A tyrosine at the end of a helix, between a phenylalanine and a second tyrosine, marks the site considered here on a hemerythrin-like domain-containing protein from unclassified Acidobacteriota. All structures and binding outcomes are computed, and none has been tested by experiment.

Target: MKATEKEGLARKVICDHDCLLENLRSLDHSLENIFYYGEVCSDMRGFGNLRQRCEELRQVLLKHIPEGEQMFAEVPQGRTACRLLPELVEDHRVMLRALEQSLKSLEALQNGQLIPEDLFSLQEQVRNFSARLQTHIRVVNQQVLPEIEAT

Starting binder, a 72-residue minibinder: MTLREKWSEVYRLAYRAGKEAGDDPEKLRRVIEAKKRNGDIYRAAELGELTDEERDAAFDALKATVLEILNS

A model of the two together, with the target as the first chain:
């Protein structure tokens, strides 16, 4: 891949990361609102909004992953960043599975009485996903992108 | 009891109080306030703004308030 093409791909990945982080802030806010207000009995605002945020984030992530993995393939062999790439690719799979599991959990909750254990389980799922995504972006931005830009 | 267990006790009672309130606007208002207070205590405890004793006392007082709503 030519240097200008690598630079363009790297800029697109940075832009995608900004979009992912913005969607993640919206997701965290939606979860916080449900948890602090406990609006489970009549909650089309809270659970509907959380489901929407999860689905939107899933769609952004699905678009991002092929571009991110294309960029990972451009890291020169022998660079320190190469050791990180298998874990970063695995992060993509783990994050998609986590969003899909959260969406399934939200569907299941529609069919039964909501209990506190289900809310805490959903909170843990979302918080673990959030921490993984933020760490993933930080590692890519700080340790992978410079290896691409430096060429 | 853990932070989650304390929050959950109040949550279960507030959920029941909301269902039993039906369309009584005063009971519904009190239930909504209790749910918000439950979340406020939980958040303050998560942020380290309350000792375990302070949080447990706050949850216990709120539990008593919700029981009053249920029995009214």
């Amino acid at each position: 891949m030519k240097a200008t093409e690598k630079e363009g791909l790297a800029r697109k990945v940075i832009c995608d990361h900004d979009c992912l982080l913005e969607n993640l802030r919206s997701l965290d806010h939606s979860l916080e609102n449900i948890f602090y207000y406990g609006e489970v009995c009549s909650d089309m605002r809270g659970f509907g909004n959380l489901r929407q945020r999860c689905e939107e984030l899933r769609q952004v992530l699905l678009k991002h992953i092929p571009e991110g993995e294309q960029m990972f393939a451009e890291v020169p062999q022998g660079r320190t960043a190469c050791r990180l790439l298998p874990e970063l690719v695995e992060d993509h799979r783990v994050m998609l599975r986590a969003l899909e599991q959260s969406l399934k959990s939200l569907e299941a909750l529609q069919n039964g009485q909501l209990i506190p254990e289900d809310l805490f389980s959903l909170q843990e799922q979302v918080r673990n996903f959030s921490a993984r995504l933020q760490t993933h972006i930080r590692v890519v931005n700080q340790q992978v992108l410079p290896e691409i830009e430096a060429t | 009891m853990t932070l989650r267990e304390k929050w959950s006790e109040v949550y279960r009672l507030a959920y029941r109080a909301g269902k039993e309130a039906g369309d009584d606007p005063e009971k519904l208002r009190r239930v909504i306030e209790a749910k918000k207070r439950n979340g406020d205590i939980y958040r303050a405890a998560e942020l380290g703004e309350l000792t375990d004793e302070e949080r447990d006392a706050a949850f216990d007082a709120l539990k008593a308030t919700v029981l009053e709503i249920l029995n009214s």

Each mutant is built on, and compared with, the parent sequence, meaning the best design up to that point. Residues belong to the binder unless identified as the target's.

## Mutant 1

Y11N+Y42F+R43Y alters one residue in the binder's first helix and two in its second. The starting design has no reliable placement on the target, so their original contacts are unknown. In silico, affinity declines relative to the parent sequence. The mutant is no more clearly placed and is dropped.

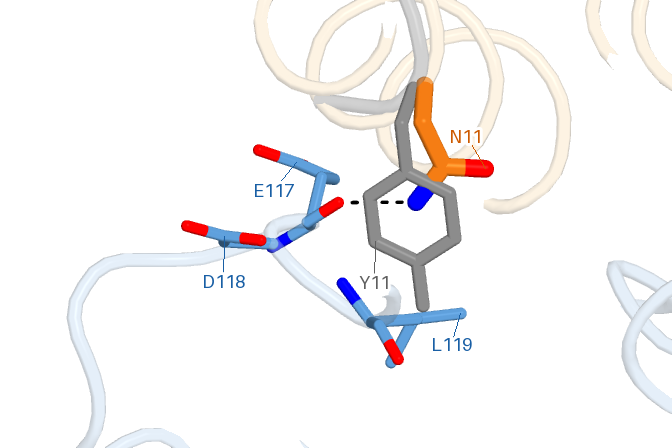
Y11N near target E117, D118 and L119, with the old side chain gray, the new one orange and target residues blue. In every panel, a dashed line is a polar contact in that particular model; some don't hold up in repeat predictions, and the text doesn't count them.

## Mutant 2

S8V+R12Y+R43W replaces a serine and two arginines, none with known contacts. After these mutations, predicted affinity is lower. The added hydrophobic surface brings no defined binding mode, and the parent sequence stays.

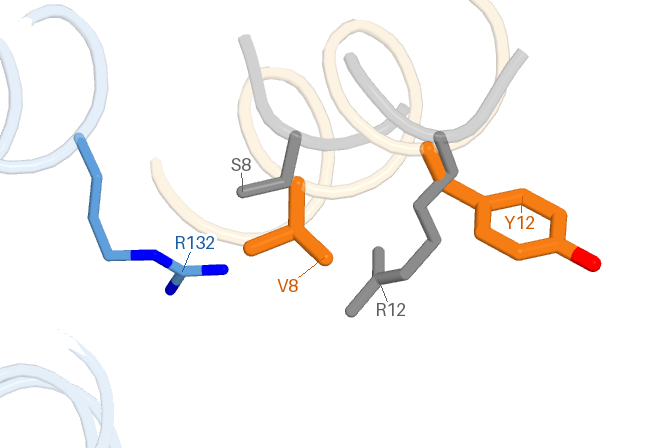
R12Y and S8V, with target R132.

## Mutant 3

R4F+Y11E+K35W trades two basic residues for aromatics and a tyrosine for an acid, again with no contacts to go on. Following the change, the modelled complex is less stable. Its geometry is too uncertain to show why.

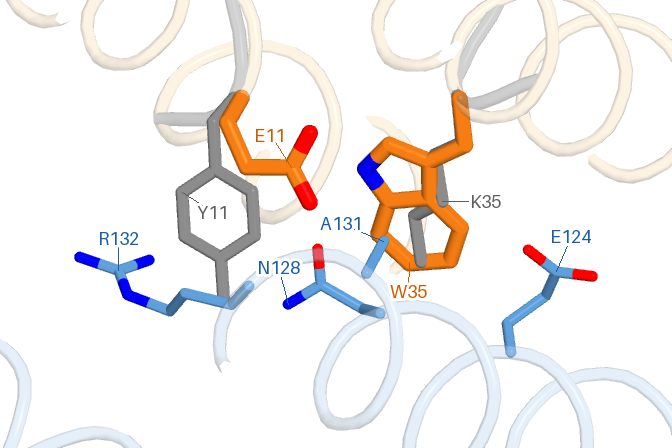
K35W and Y11E, with target E124, N128, A131 and R132.

## Mutant 4

R4I+Y11N+E46A removes two charges and an aromatic ring from the still unplaced binder. The predicted interaction is undermined. No dependable contacts emerge, and the starting design remains the parent sequence.

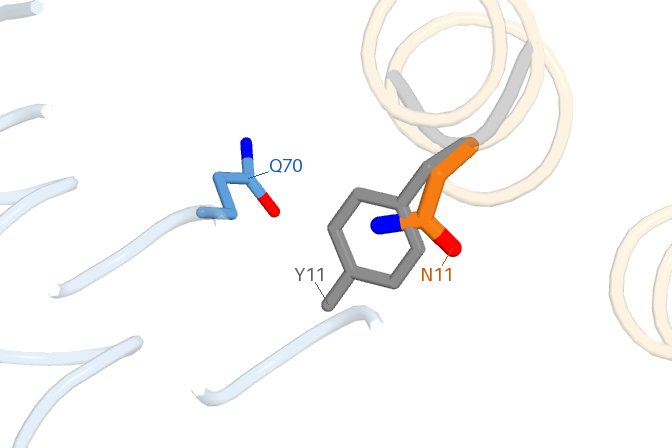
Y11N, with target Q70.

## Mutant 5

W7F+Y15K+R43H changes two aromatics in the first helix and an arginine in the second, all without established partners. Bearing these substitutions, the binder is predicted to bind more strongly, and it becomes the parent sequence.

It now adopts a definite position. F7 packs against target F35 and F120, and H43 against target Y36. K15 forms a salt bridge with target E39 and a hydrogen bond to the backbone of target L114. Aromatic packing plus a matched charge plausibly anchors the binder, though no single mutation can be credited.

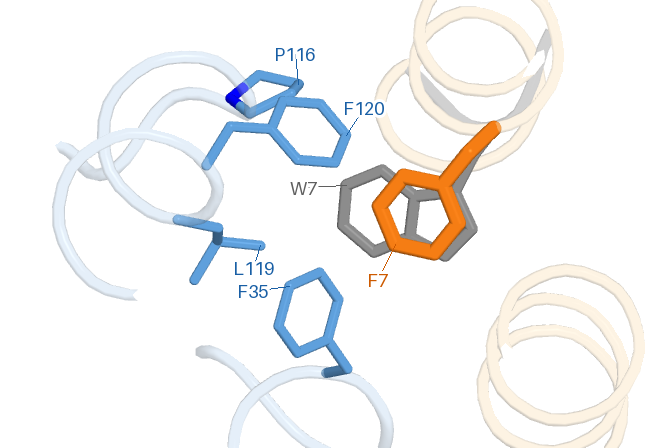
W7F, with target F35, P116, L119 and F120.

## Mutant 6

R12D+K15H+K35T+H43G alters four contacting residues. R12 and K15 pair with target E117 and E39, while K35 and H43 rest on target V40 and Y36. In silico, affinity falls steeply, and the binder has no credible placement. Likely causes include setting an acid opposite target E117 and stripping the ring from position 43.

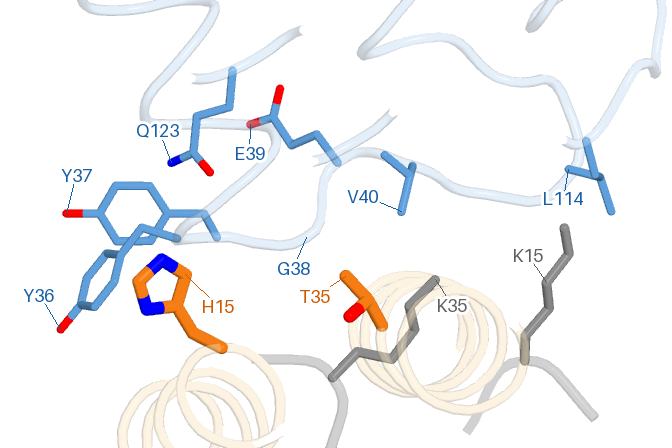
K35T and K15H, with target Y36 through V40, L114 and Q123.

## Mutant 7

In S8Q+Y11F+E46R, the original S8 touches target P116, Y11 covers target P116 and L119, and E46 forms a salt bridge with target R127. After these mutations, predicted affinity is much lower and the docking becomes uncertain. E46R would make two arginines face each other, and glutamine may crowd the proline.

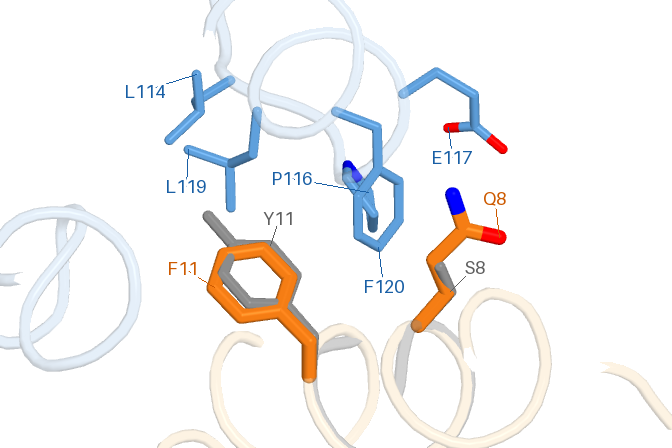
Y11F and S8Q, with target L114, P116, E117, L119 and F120.

## Mutant 8

F7K+R12L+D40E+H43Q changes F7, which lies on target F35 and F120, and R12, the partner of target E117. It also replaces D40 and H43, which respectively hydrogen-bond to and pack on target Y36. The modelled complex is far less stable, with no trustworthy arrangement. Putting a charge into the aromatic patch while removing a salt bridge is probably costly.

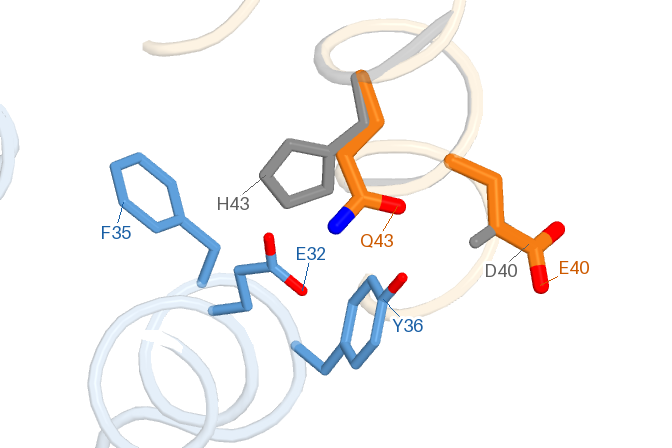
H43Q and D40E, with target E32, F35 and Y36.

## Mutant 9

F7L+E46L puts leucines in place of the ring on target F35 and F120 and the acid paired with target R127. The predicted interaction is severely undermined, leaving no clear binding mode. Leucine cannot form the salt bridge and may fit the phenylalanines less well than a flat ring; either could be responsible.

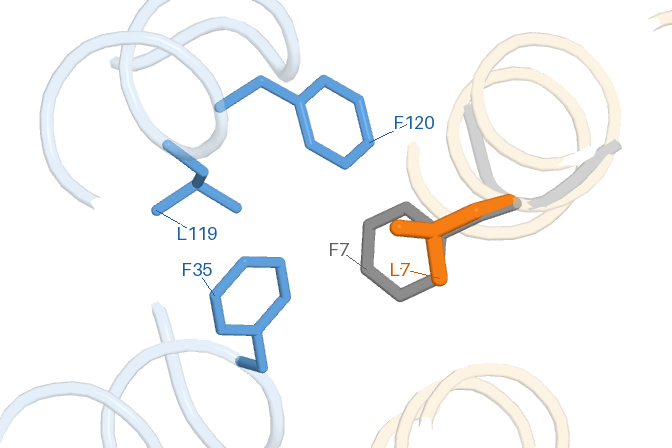
F7L, with target F35, L119 and F120.

## Mutant 10

R12W+K15R changes both basic residues that pair with target E117 and E39; R12 also lies against target P116. Bearing these substitutions, the binder is expected to bind less strongly, so the parent sequence stands.

The binder remains docked. R15 keeps the salt bridge and backbone hydrogen bond that lysine makes, and also reaches target Q113. W12 packs on target I115 and P116 but cannot pair with target E117. The extra packing apparently fails to make up for that lost charge pair.

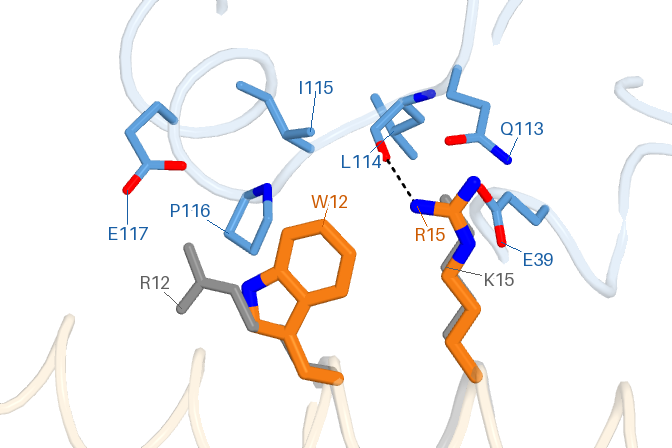
K15R and R12W, with target E39 and Q113 through E117.

## Mutant 11

Y42F+E46Q makes two conservative changes. Y42 packs on target F35, F120 and Q123 and hydrogen-bonds to the last of these, while E46 pairs with target R127. In silico, affinity declines, and the placement is no longer reliable. Both side chains keep roughly their shape, which suggests that the hydroxyl, the charge or both matter.

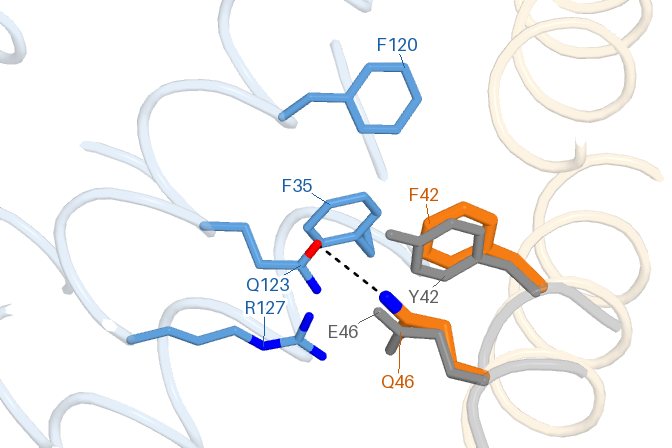
Y42F and E46Q, with target F35, F120, Q123 and R127.

## Mutant 12

V31L+K35R+D40K+Y42T reworks the second helix. V31 grazes target V40, K35 packs on it, D40 hydrogen-bonds to target Y36, and Y42 sits on target F35, F120 and Q123. After these mutations, predicted affinity is far lower and no firm contacts can be assigned. Threonine is probably too small to replace the ring, and lysine cannot accept a hydrogen bond as aspartate can.

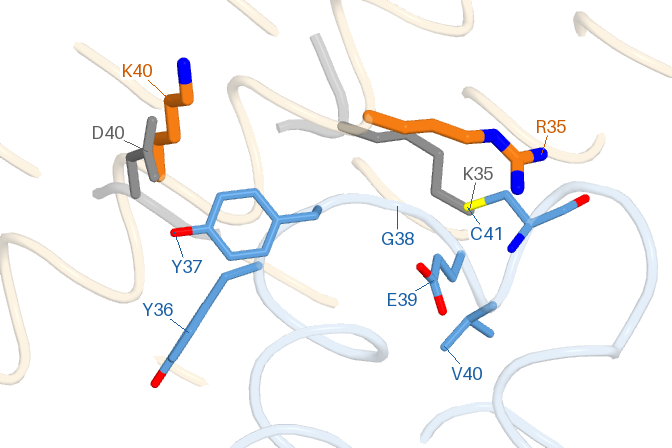
K35R and D40K, with target Y36 through C41.

## Mutant 13

Y11L+K15E+K36E+E46D replaces Y11 on target P116 and L119, K36 at the edge of target Y36, and the partners of target E39 and R127. Following the change, the modelled complex is much less stable and poorly defined. E15 would be repelled by target E39, and the shorter D46 may not reach the arginine.

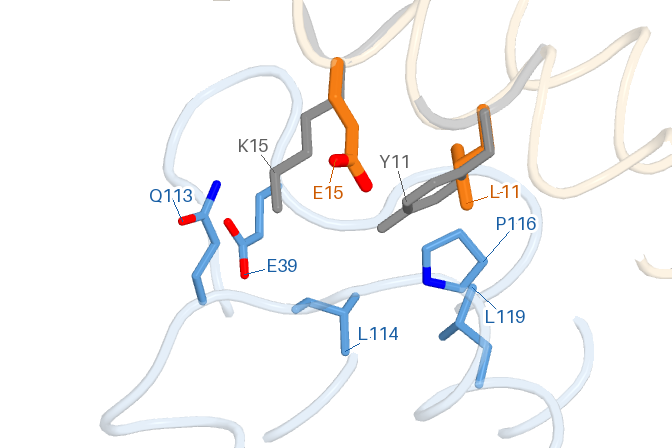
Y11L and K15E, with target E39, Q113, L114, P116 and L119.

## Mutant 14

In S8D+R12Q+D40E+Y42A, the original S8 and R12 meet target P116, with R12 also pairing with target E117. D40 bonds to target Y36, and Y42 covers target F35 and F120. The predicted interaction is greatly undermined, with no convincing placement. Losing a ring and a salt bridge, while adding an acid near target E117, could account for this.

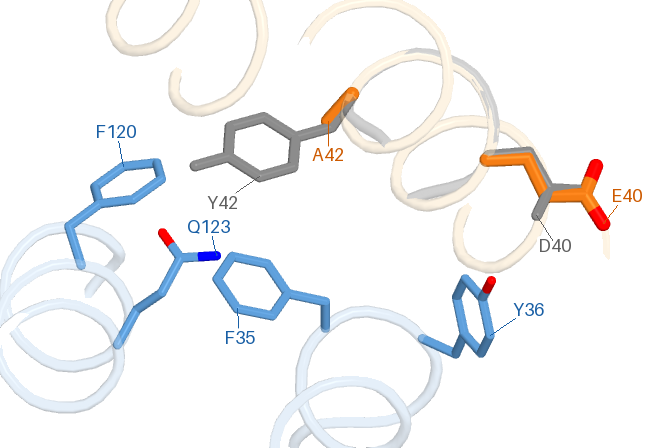
Y42A and D40E, with target F35, Y36, F120 and Q123.

## Mutant 15

K36R+H43N+K63M+L70I changes K36, which brushes target Y36, and H43, which packs against it. K63 and L70, in the third helix, make no lasting target contact. The mutant is predicted to bind far less strongly, and its position is unresolved. Loss of the histidine ring is a plausible cause, although effects on the binder's own fold are possible.

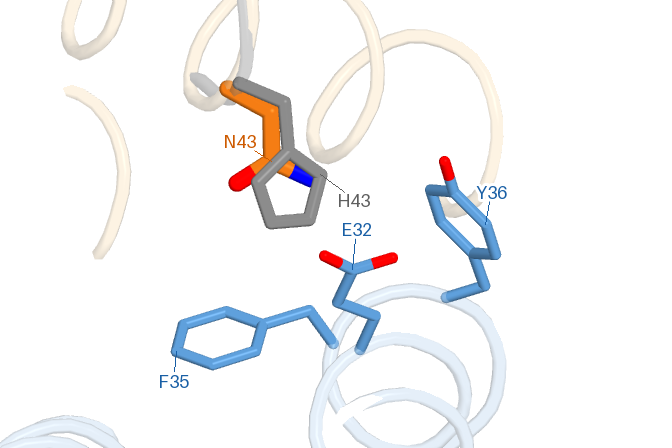
H43N, with target E32, F35 and Y36.

## Mutant 16

K35Q+E49G replaces the lysine resting on target V40 and a loop glutamate with no persistent target contact. In silico, affinity improves greatly, and this mutant becomes the parent sequence.

Q35 lightly touches target F35, Y36, G38, V40 and C41, and H43 gains a hydrogen bond to the backbone of target E32. G49 stays out of the interface. A neutral amide may settle against the target loop more easily than lysine, or glycine may relax the binder's loop. The contacts alone do not explain so large a gain.

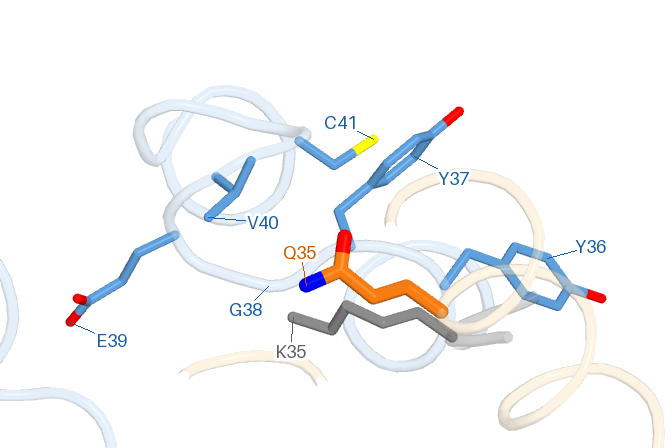
K35Q, with target Y36 through C41.

## Mutant 17

R4M+Y11I+E46D alters R4 on target F120, Y11 on target P116 and L119, and E46, which now bonds to target Q123 as well as R127. After these mutations, predicted affinity is much lower, and the binder loses its defined position. As in mutant 13, an aliphatic residue at 11 accompanies a shortened acid at 46, so their effects cannot be separated.

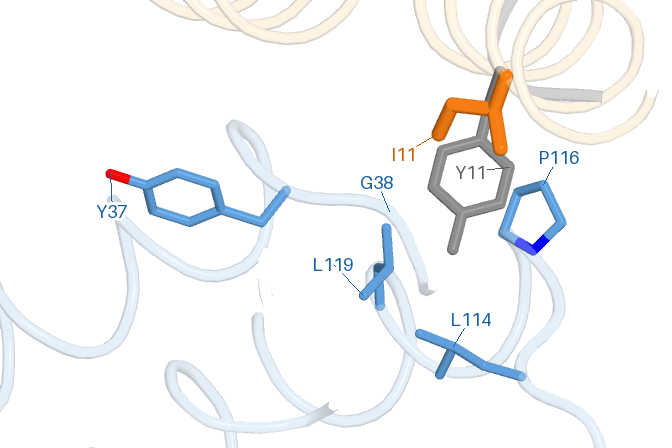
Y11I, with target Y37, G38, L114, P116 and L119.

## Mutant 18

Y11F+A14I+G18S+I32R changes Y11 on target P116 and L119, G18 just touching target V40, and I32 on target C41. A14 has no steady partner. Following the change, the modelled complex is more stable, and all four mutations enter the parent sequence.

F11 extends its packing to target L114 and I115, and I14 reaches target V40. S18 skims target V40 and C41, R32 keeps the cysteine contact, and Q35 now packs on target Y36. Fuller hydrophobic coverage is the likely benefit. Y11F also appears in mutant 7, which suggests that its companions there cause that loss.

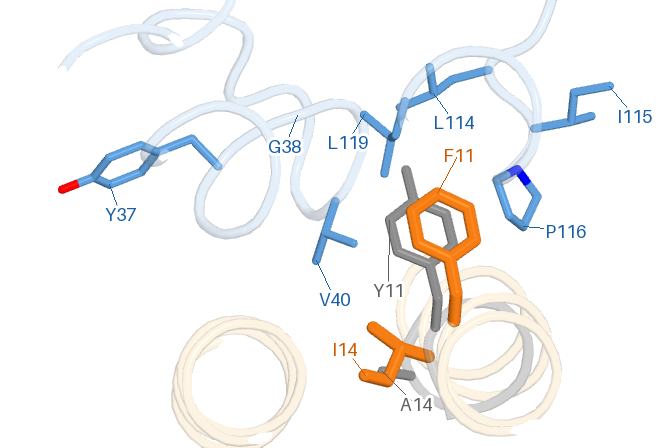
Y11F and A14I, with target Y37, G38, V40, L114, I115, P116 and L119.

## Mutant 19

F11L+Q35L+H43Y replaces F11, which lies on target L114, I115, P116 and L119, along with two hydrogen-bonding residues. Q35 bonds to the backbone of target Y37 and H43 to that of target E32, and both pack on target Y36. The predicted interaction is undermined, and the mutant is dropped.

The binder docks differently, with L11 and L35 on target F35 and F120, and Y43 on target Y37. The lost backbone bonds may be what helps hold the earlier orientation.

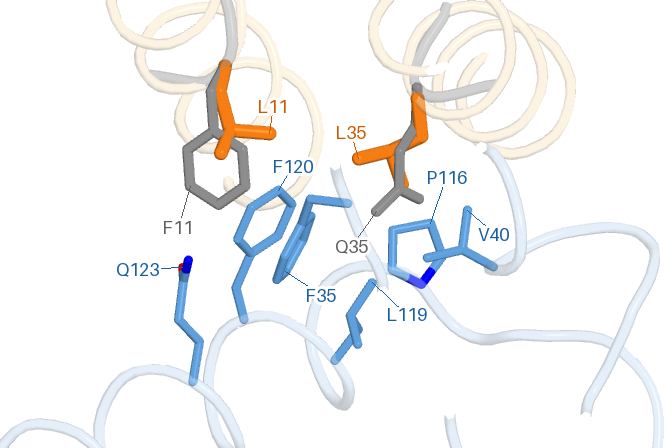
Q35L and F11L, with target F35, V40, P116, L119, F120 and Q123.

## What the target wants

The best design is mutant 18, which carries W7F+Y11F+A14I+Y15K+G18S+I32R+K35Q+R43H+E49G. Its interface is confidently modelled, and its predicted binding is far better than the starting design's.

Final binder: MTLREKFSEVFRLIKRASKEAGDDPEKLRRVREAQKRNGDIYHAAELGGLTDEERDAAFDALKATVLEILNS

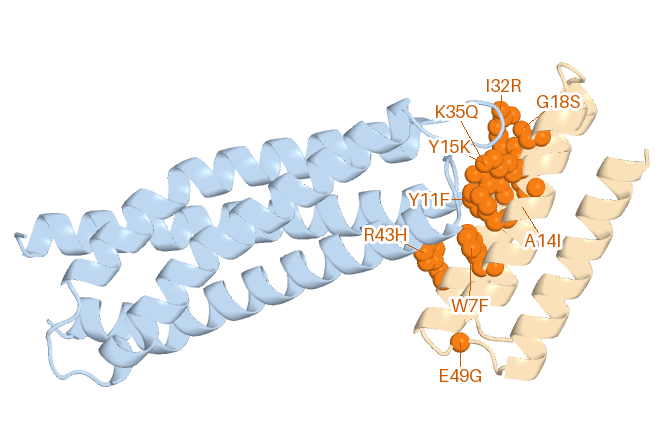
The final complex, with the target pale blue, the binder pale orange and side chains that differ from the start as orange spheres.

The predictions favor an aromatic center: F7 and Y42 on target F35 and F120, and F11 across target L114, I115, P116 and L119. A small S8 sits beside target P116, while I14, L28 and R32 cover target V40 and C41.

Around this center, they favor complementary charges, with R4, R12 and K15 facing target E124, E117 and E39, and a full-length glutamate at 46 facing target R127. Hydrogen bonds appear to set the orientation: Q35 and H43 to the target backbone, D40 to target Y36, and Y42 and E46 to target Q123.

The predictions disfavor reversing or removing those charges, replacing the rings at 7, 11, 42 and 43 with non-aromatic side chains, and trading hydrogen bonds for hydrophobic bulk. Every mutant combines several mutations, so these preferences are inferred from groups of changes.